Researcher: The target is a helix-turn-helix protein from Lachnospiraceae: MEESGGTTEKIGERIYKQRKRKRLTQQELADKMYIPKSTISAYENNKVDIKGSVITELSRHLETTPNYLLGYETSNNSFVNEALELLQSIKDEKVQEILIVQIKTITNKLEDTEERRRLHG

The starting nanobody, numbered sequentially along its chain, is: QVKLEESGGGLVQAGGSLRLSCAASGRTSSISIMGWFRQTPGKERELVAAIFFYDGELHYADSVKGRFTISRDNAKSTVYLQMNSLKPEDTAVYYCAAQLRYGTKSYWGPGTQVTVSS

Modelled complex:
């Protein structure tokens, strides 16, 4: 299955890409999810509608998000997807707070830079 | 921690029936999926049947559809596999497996032998 680009891509292609990224065969993913291999194949070929609970389980096992799989927020935002996966691995609340403060500081700095540009322009 | 114990395996003639039980203990309130896998020597373990606690959805391998039924005792963390119309091809070690809510790790029982003689 190949990336078809943007919003024309269906959920099956997105599942396939994430499974390949994780280096899992269809059988291995099926076993992890307690479903038949033929069911994984049907999902990847867009032969059946996928229940929301299954989309959540796919996202968990493939370390991606329901939003990515559903195409709600497109894959061209790979920076955000990578950041989400990294942040999800951080469980310490104090570290989480520090990271949020740092991100806020950076975004404020970028906003100030854009405002300066407009004033000089 | 989840601990799983299977029971009900044994020797049966083709066309016969067996009922497997799997009792879970430990952190059982977090279990979201339980199921049965089977393995014959030299082959990879394969899914037989699963029950999803969240929505009650059932999944079966194509080779057992219509012959096997998975069920759950809602008051206990116990699942059953009713195996009818058994064939020699069903001979395997049957493993109970469970997965916790929000987890990806499977917990496995020690397995129980099912032997179907022709």
């Amino acid at each position: 299955m190949e990336e078809s680009g943007g919003t024309t891509e269906k959920i099956g292609e997105r599942i396939y890409k994430q499974r390949k990224r994780k280096r899992l065969t269809q059988q291995e993913l099926a076993d992890k999810m307690y479903i038949p291999k033929s069911t994984i194949s049907a999902y990847e070929n867009n032969k059946v509608d996928i229940k929301g609970s299954v989309i959540t389980e796919l996202s968990r096992h493939l370390e991606t998000t329901p939003n990515y799989l559903l195409g709600y927020e497109t894959s061209n935002n790979s920076f955000v997807n990578e950041a989400l996966e990294l942040l999800q691995s951080i469980k310490d609340e104090k570290v989480q707070e520090i990271l949020i403060v740092q991100i806020k500081t950076i975004t404020n700095k970028l906003e100030d830079t854009e405002e300066r540009r407009r004033l000089h322009g | 921690q989840v601990k799983l114990e299977e029971s009900g395996g044994g020797l049966v003639q083709a066309g016969g029936s067996l009922r497997l039980s799997c009792a879970a203990s430990g952190r059982t309130s977090s279990i979201s999926i339980m199921g049965w896998f089977r393995q014959t020597p030299g082959k990879e373990r394969e899914l037989v049947a699963a029950i999803f606690f969240y929505d009650g959805e059932l999944h079966y391998a194509d080779s057992v559809k219509g012959r096997f039924t998975i069920s759950r005792d809602n008051a206990k963390s116990t699942v059953y596999l009713q195996m009818n119309s058994l064939k020699p091809e069903d001979t395997a070690v049957y493993y109970c497996a469970a997965q916790l809510r929000y987890g990806t790790k499977s917990y496995w029982g020690p397995g129980t032998q099912v032997t179907v003689s022709s």

Modeller: All structures here are computed, as is every verdict on whether binding strengthens, weakens or holds; none is measured.

Researcher: What comes of glutamine in place of Thr104, a CDR3 residue resting against the target's Arg60 and His61?

Modeller: Predicted affinity is about level, so the starting design remains our reference. Glutamine keeps the His61 contact and hydrogen-bonds to the backbone of Arg60. An added bond need not help, perhaps because it replaces one with water.

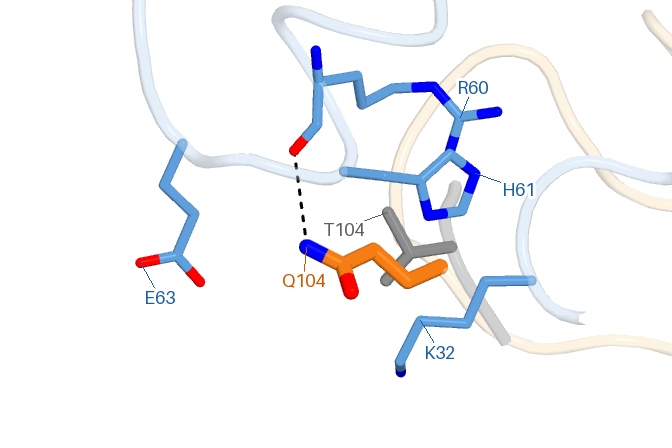
Glutamine in place of Thr104 near the target's Arg60 and His61, with the old side chain gray, the new one orange and target residues blue. Each close-up shows one of several predicted models, with close polar atoms joined by dashes; the text follows the consensus of the predictions, so the two can differ.

Researcher: Suppose we put tyrosine in place of both Ala50 and Thr104, and phenylalanine in place of Tyr54. In CDR2, Ala50 touches the target's Tyr34 and Tyr54 its Ser53.

Modeller: That mutant is far inferior by the score and has no reliable binding arrangement. A ring replacing the small alanine might crowd the target's Tyr34, but the three substitutions cannot be separated.

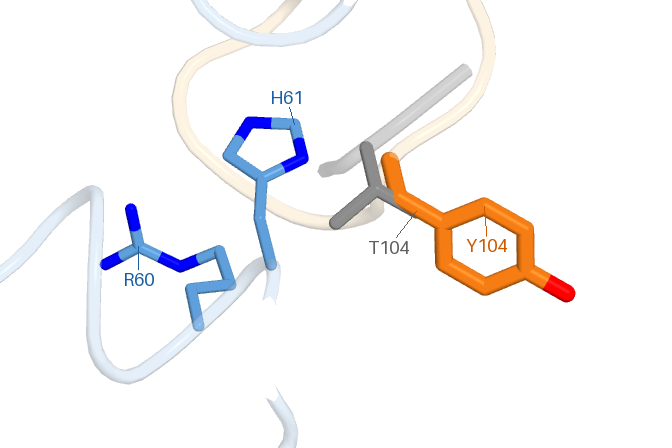
Tyrosine in place of Thr104, overlaid on the reference pose beside the target's Arg60 and His61.

Researcher: And valine in place of Ala97, in CDR3, which also lies against the target's Tyr34?

Modeller: The prediction hardly moves, and we keep alanine. Valine touches the same ring, so there seems to be room for two more carbons but little reward.

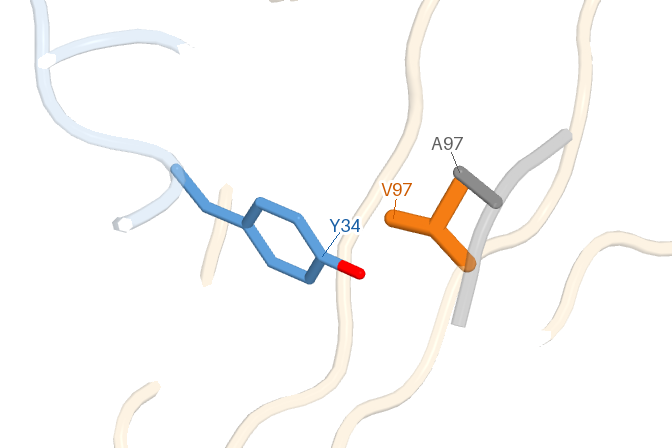
Valine in place of Ala97 beside the target's Tyr34.

Researcher: Take tyrosine in place of both Asp55 and Gly103, with glutamate in place of Thr104. Asp55 hydrogen-bonds to the target's Ser53, Gly103 grazes its Arg60, and Thr104 meets Arg60 and His61.

Modeller: Predicted affinity decreases sharply, and no dependable complex emerges. Glutamate near arginine looks attractive, but it arrives with two bulky rings and the removal of a bonding aspartate, so its own effect is unknown.

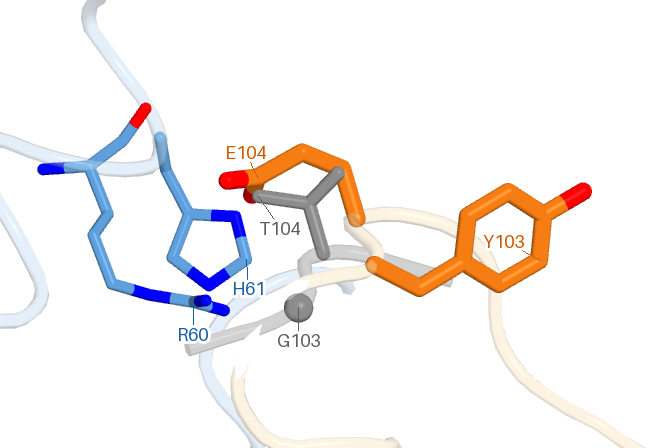
Glutamate in place of Thr104 and tyrosine in place of Gly103, with the target's Arg60 and His61.

Researcher: How about aspartate in place of Ser106? That CDR3 serine both touches and hydrogen-bonds to the target's Tyr34.

Modeller: It gives a predicted gain and becomes the reference. Both interactions persist, and a charged carboxylate may accept the tyrosine's hydrogen bond more strongly. The binder's Phe52 also picks up the target's Ser53, Val54 and Glu57, but it does so in both neutral mutants too, making that an unlikely explanation.

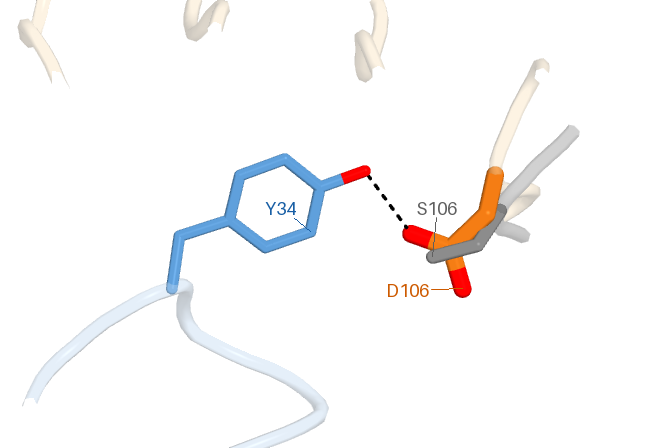
Aspartate in place of Ser106 beside the target's Tyr34.

Researcher: The binder's own Glu57, in CDR2, leans on the target's Lys51. What about aspartate in place of Glu57?

Modeller: The two are about equal by the score, so glutamate stays. Aspartate keeps the contact and makes a salt bridge with Lys51. That pairing may be worth little if water competes for both charges.

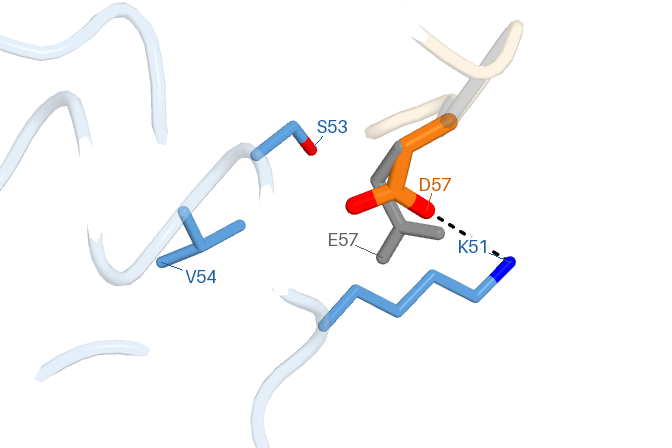
Aspartate in place of the binder's Glu57, overlaid near the target's Lys51, Ser53 and Val54.

Researcher: Consider serine in place of Tyr54, isoleucine in place of Gln99 and tryptophan in place of Arg101. Tyr54 contacts the target's Ser53. In CDR3, Gln99 touches the target's Tyr34 and hydrogen-bonds to its His61 and Lys32 backbone, while Arg101's backbone bonds to its Arg60.

Modeller: The result is a large predicted loss. Isoleucine still meets Tyr34 but cannot make glutamine's two bonds, and serine and tryptophan only skim Ser53 and Arg60. Losing the glutamine's bonds is a plausible cause, though it is not isolated.

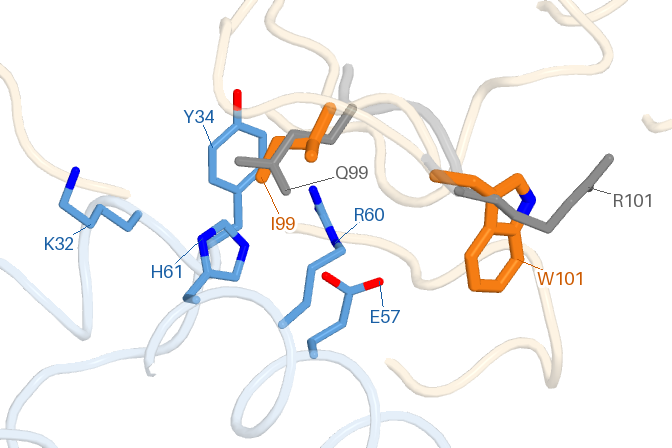
Isoleucine in place of Gln99 and tryptophan in place of Arg101, with the target's Lys32, Tyr34, Arg60 and His61.

Researcher: What of glycine in place of Tyr54, proline in place of Arg101 and serine in place of Asp106? The old residues engage the target's Ser53, Arg60 and Tyr34, respectively.

Modeller: This is far inferior by the score. Serine retains the Tyr34 bond, but glycine and proline make no lasting contact, and the binder's Phe52 leaves the target's Ile35 and Ser53. Serine undoes the earlier improvement, while glycine's flexibility and proline's rigidity may disturb their loops.

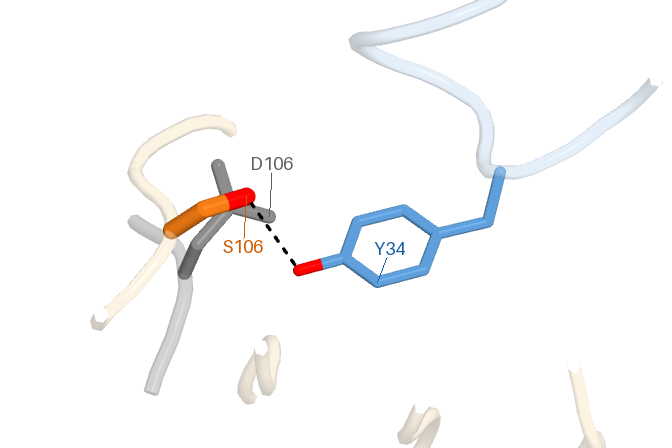
Serine in place of Asp106 beside the target's Tyr34.

Researcher: Now phenylalanine in place of both Ile33 and Leu100, and tyrosine in place of His59. Ile33, in CDR1, touches the target's Tyr34 and Glu57; His59, in CDR2, its Ile35 and Pro36; and Leu100's backbone bonds to its Arg60.

Modeller: Predicted affinity decreases greatly, leaving the binder's placement uncertain. Three larger side chains may be more than this surface accommodates, but there are no trustworthy contacts to confirm that.

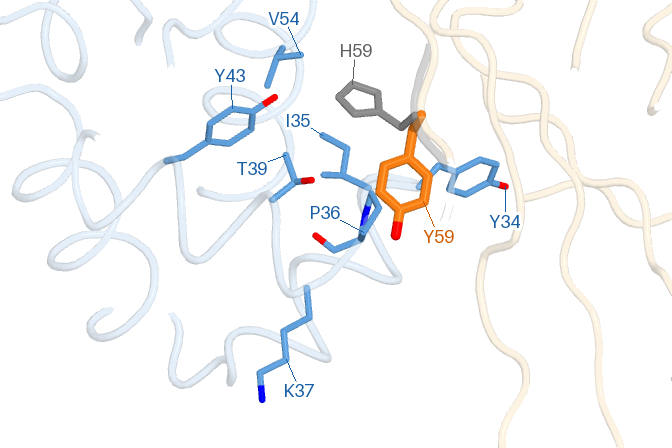
Tyrosine in place of His59, overlaid on the reference pose near the target's Tyr34, Ile35 and Pro36.

Researcher: And valine in place of Ile33, proline in place of Ala50 and histidine in place of Leu100? The first two adjoin the target's Tyr34, and the third bonds to its Arg60.

Modeller: A heavy predicted loss follows, with no credible docking. Proline lacks the backbone hydrogen that a beta strand uses for pairing, so it could distort the binder beside Tyr34. The other substitutions may contribute too.

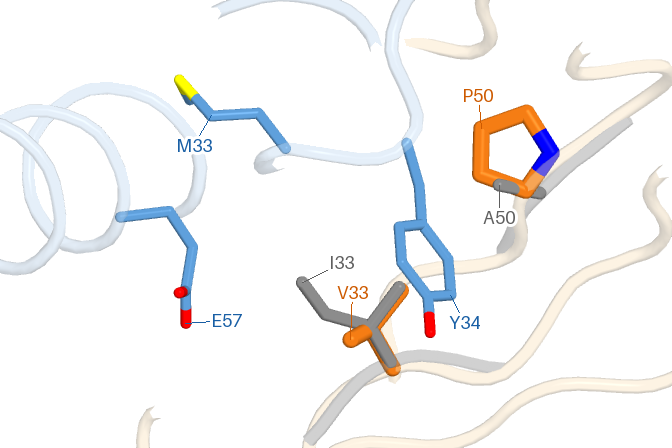
Valine in place of Ile33 and proline in place of Ala50, overlaid on the reference pose with the target's Met33, Tyr34 and Glu57.

Researcher: Try serine in place of His59, tyrosine in place of Arg101 and tryptophan in place of Gly103. His59 lies on the target's Ile35 and Pro36, and the other two now both bond to its Arg60 through their backbones.

Modeller: The mutant is inferior by the score. Serine hydrogen-bonds to the backbone of the target's Tyr34 but gives up histidine's packing, and neither new ring holds onto the target. One new bond apparently cannot repay those combined losses.

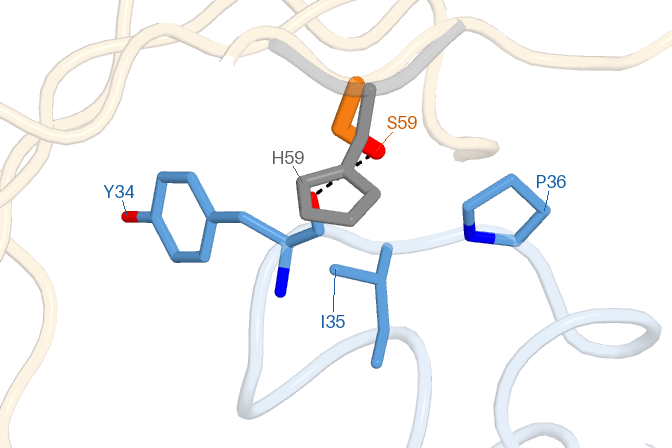
Serine in place of His59, overlaid beside the target's Tyr34, Ile35 and Pro36.

Researcher: What happens with glycine in place of Asp55, leucine in place of Tyr102 and asparagine in place of Asp106? The aspartates bond to the target's Ser53 and Tyr34, respectively, and Tyr102 just brushes its Arg60.

Modeller: Predicted affinity decreases steeply. The Ser53 bond disappears, as does the binder's Tyr54 contact there, while leucine remains marginal. Asparagine still bonds to Tyr34, but without a charge. Removing either carboxylate could be responsible.

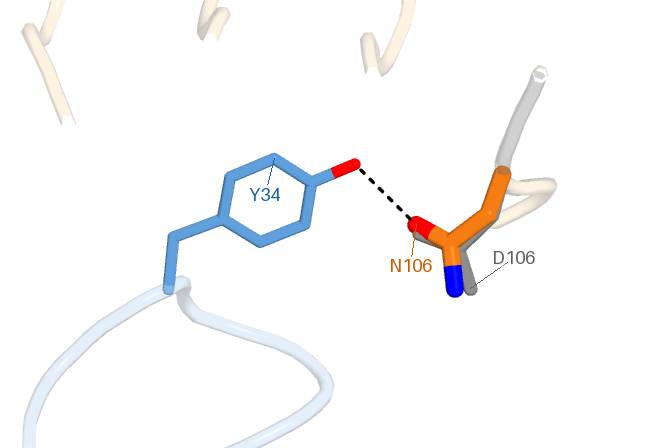
Asparagine in place of Asp106, overlaid beside the target's Tyr34.

Researcher: Phe52, in CDR2, sits against the target's Ile35, Ser53, Val54 and Glu57. How does tyrosine in place of Phe52 fare?

Modeller: It is superior by the score and takes over as the reference. The ring keeps all those contacts and gains a hydrogen bond to the backbone of the target's Met33. The added hydroxyl probably supplies a polar anchor without sacrificing packing. The binder's Glu57 also regains a salt bridge with the target's Lys51.

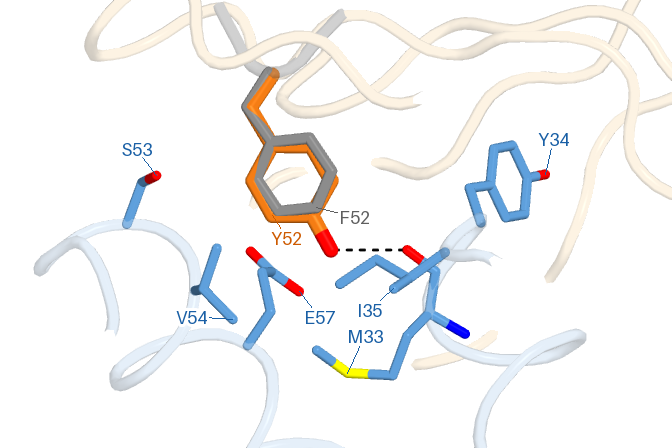
Tyrosine in place of Phe52 among the target's Met33, Ile35, Ser53, Val54 and Glu57.

Researcher: What about serine in place of Gly35, a CDR1 residue that scarcely reaches the target's Tyr34?

Modeller: There is a large predicted loss. Serine presses against Tyr34, and although new contacts form elsewhere, the binder's Ala98, His59 and Asp62 lose their links to the target's Tyr34, Pro36 and Ser38, respectively. Glycine probably leaves room for the tyrosine, and even a small side chain shifts the fit.

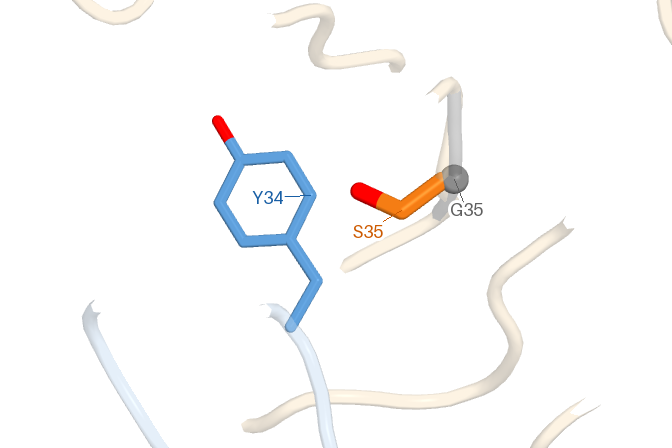
Serine in place of Gly35, overlaid beside the target's Tyr34.

Researcher: Take leucine in place of Tyr54, valine in place of Ala98 and glycine in place of Tyr102. The tyrosines now only graze the target's Ser53 and Arg60, respectively, and Ala98's backbone bonds to its Tyr34.

Modeller: Predicted affinity increases, and all three carry forward in the new reference. Leucine settles against Ser53, and the binder's Thr104 gains contact with Arg60. Valine loses the backbone bond and, like glycine, hardly meets the target. Leucine's fit may help, but the contacts do not show which substitution deserves credit.

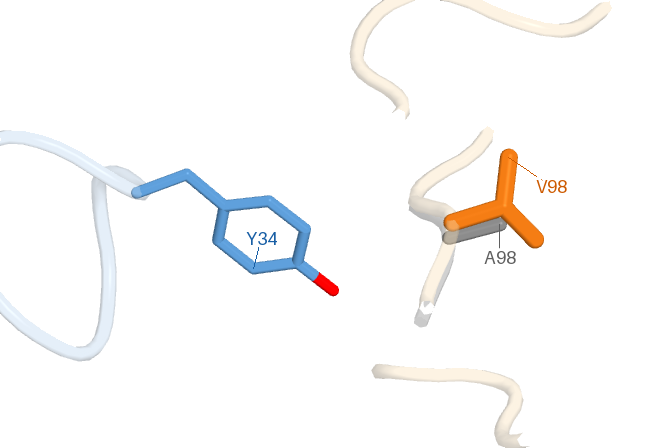
Valine in place of Ala98 beside the target's Tyr34.

Researcher: And arginine in place of Gly35, at that faint contact with the target's Tyr34?

Modeller: It is far inferior by the score, with no convincing bound position. Together with serine, this suggests that the site has no room for a side chain, whether short or long.

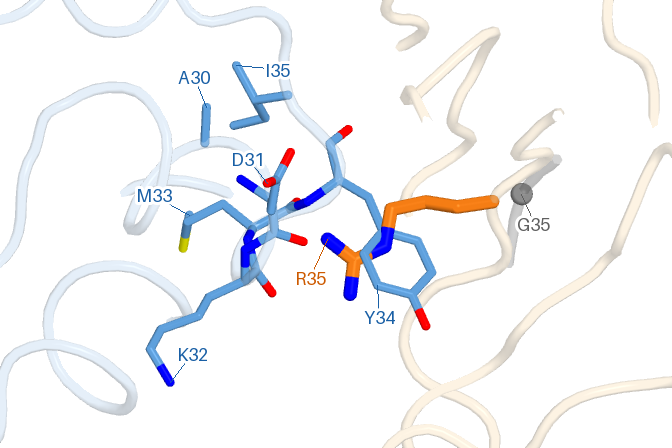
Arginine in place of Gly35, overlaid on the reference pose near the target's Asp31, Met33 and Tyr34.

Researcher: How about tryptophan in place of the binder's Glu57, which rests on the target's Lys51?

Modeller: That brings a predicted loss. Tryptophan still touches the lysine, but the binder's His59 comes away from the target's Pro36. Since aspartate is tolerated, the site seems to prefer a smaller, acidic partner for lysine to a broad ring.

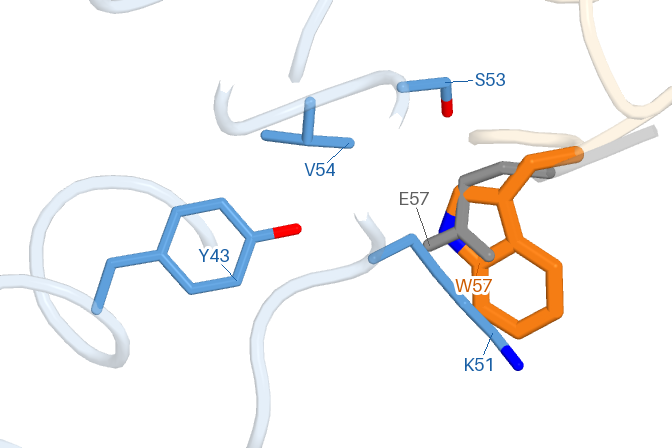
Tryptophan in place of the binder's Glu57 near the target's Tyr43, Lys51, Ser53 and Val54.

Researcher: Suppose we combine serine in place of Ile33, tryptophan in place of Ala50 and arginine in place of Thr104. Ile33 and Ala50 flank the target's Tyr34, and Thr104 meets its Arg60 and His61.

Modeller: Predicted affinity decreases markedly, and the complex cannot be placed with confidence. Serine removes a nonpolar surface, tryptophan may crowd Tyr34, and arginine could repel Arg60. Every mutant replacing Ala50 fares badly, though none replaces it alone.

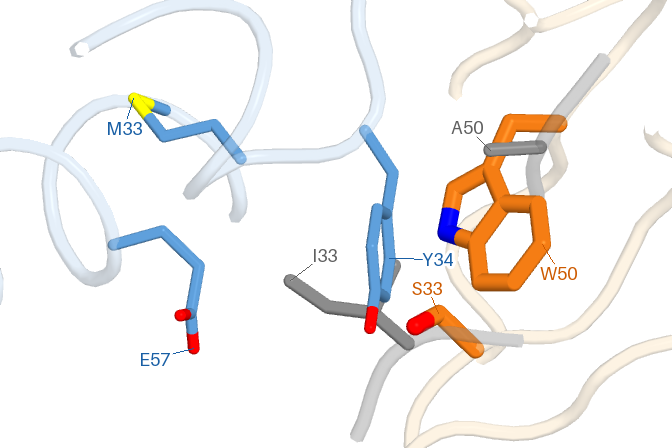
Serine in place of Ile33 and tryptophan in place of Ala50, with the target's Met33, Tyr34 and Glu57.

Researcher: What does arginine in place of Tyr52 do? The tyrosine bonds to the target's Met33 backbone and covers its Ile35, Ser53, Val54 and Glu57.

Modeller: The predicted loss is large. Arginine loses Met33 and Ile35 and only skims the rest, despite the target's acidic Glu57. The binder's Ile33 and Leu54 lose contacts too. A flexible, charged chain seems a poor substitute for a ring on this partly hydrophobic patch.

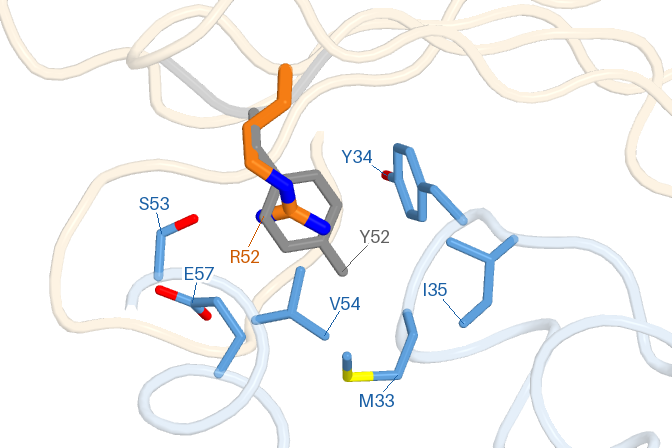
Arginine in place of Tyr52 among the target's Met33, Ile35, Ser53, Val54 and Glu57.

Researcher: Which design is best overall?

Modeller: The reference carrying Tyr52, Leu54, Val98, Gly102 and Asp106. It is far superior to the starting nanobody by the score, with a confidently modelled interface. Its sequence is: QVKLEESGGGLVQAGGSLRLSCAASGRTSSISIMGWFRQTPGKERELVAAIYFLDGELHYADSVKGRFTISRDNAKSTVYLQMNSLKPEDTAVYYCAVQLRGGTKDYWGPGTQVTVSS

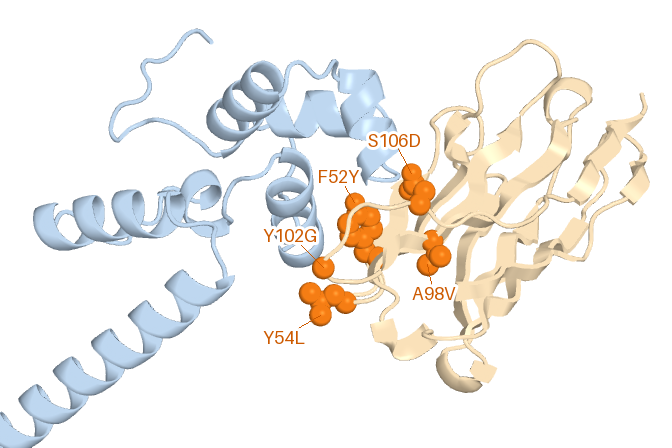
The final complex, with the target pale blue, the binder pale orange and the side chains that differ from the start as orange spheres.

Researcher: What does this target want from a binder?

Modeller: The predictions favor a snug cradle for the target's Tyr34. The binder lines it with nonpolar Ile33, Phe37, Leu47, Ala50 and Ala97, leaves space at Gly35, and offers a hydrogen-bonding partner at 106, where aspartate beats serine.

They also favor an aromatic ring at binder position 52, best a tyrosine that covers the target's Ile35 and Val54 while bonding to its Met33 backbone. Around this core, the binder's Gln99 bonds to the target's Lys32 backbone and His61, Asp55 and Leu54 meet its Ser53, and His59 rests on its Ile35 and Pro36, although none of these four is tested alone. Either acid suits binder position 57, opposite the target's Lys51, and threonine or glutamine suits 104.

The predictions argue against a side chain at binder position 35, arginine at 52 and tryptophan at 57. More tentatively, they discourage bulk or proline at 50 and giving up the polar contacts at 55 and 99.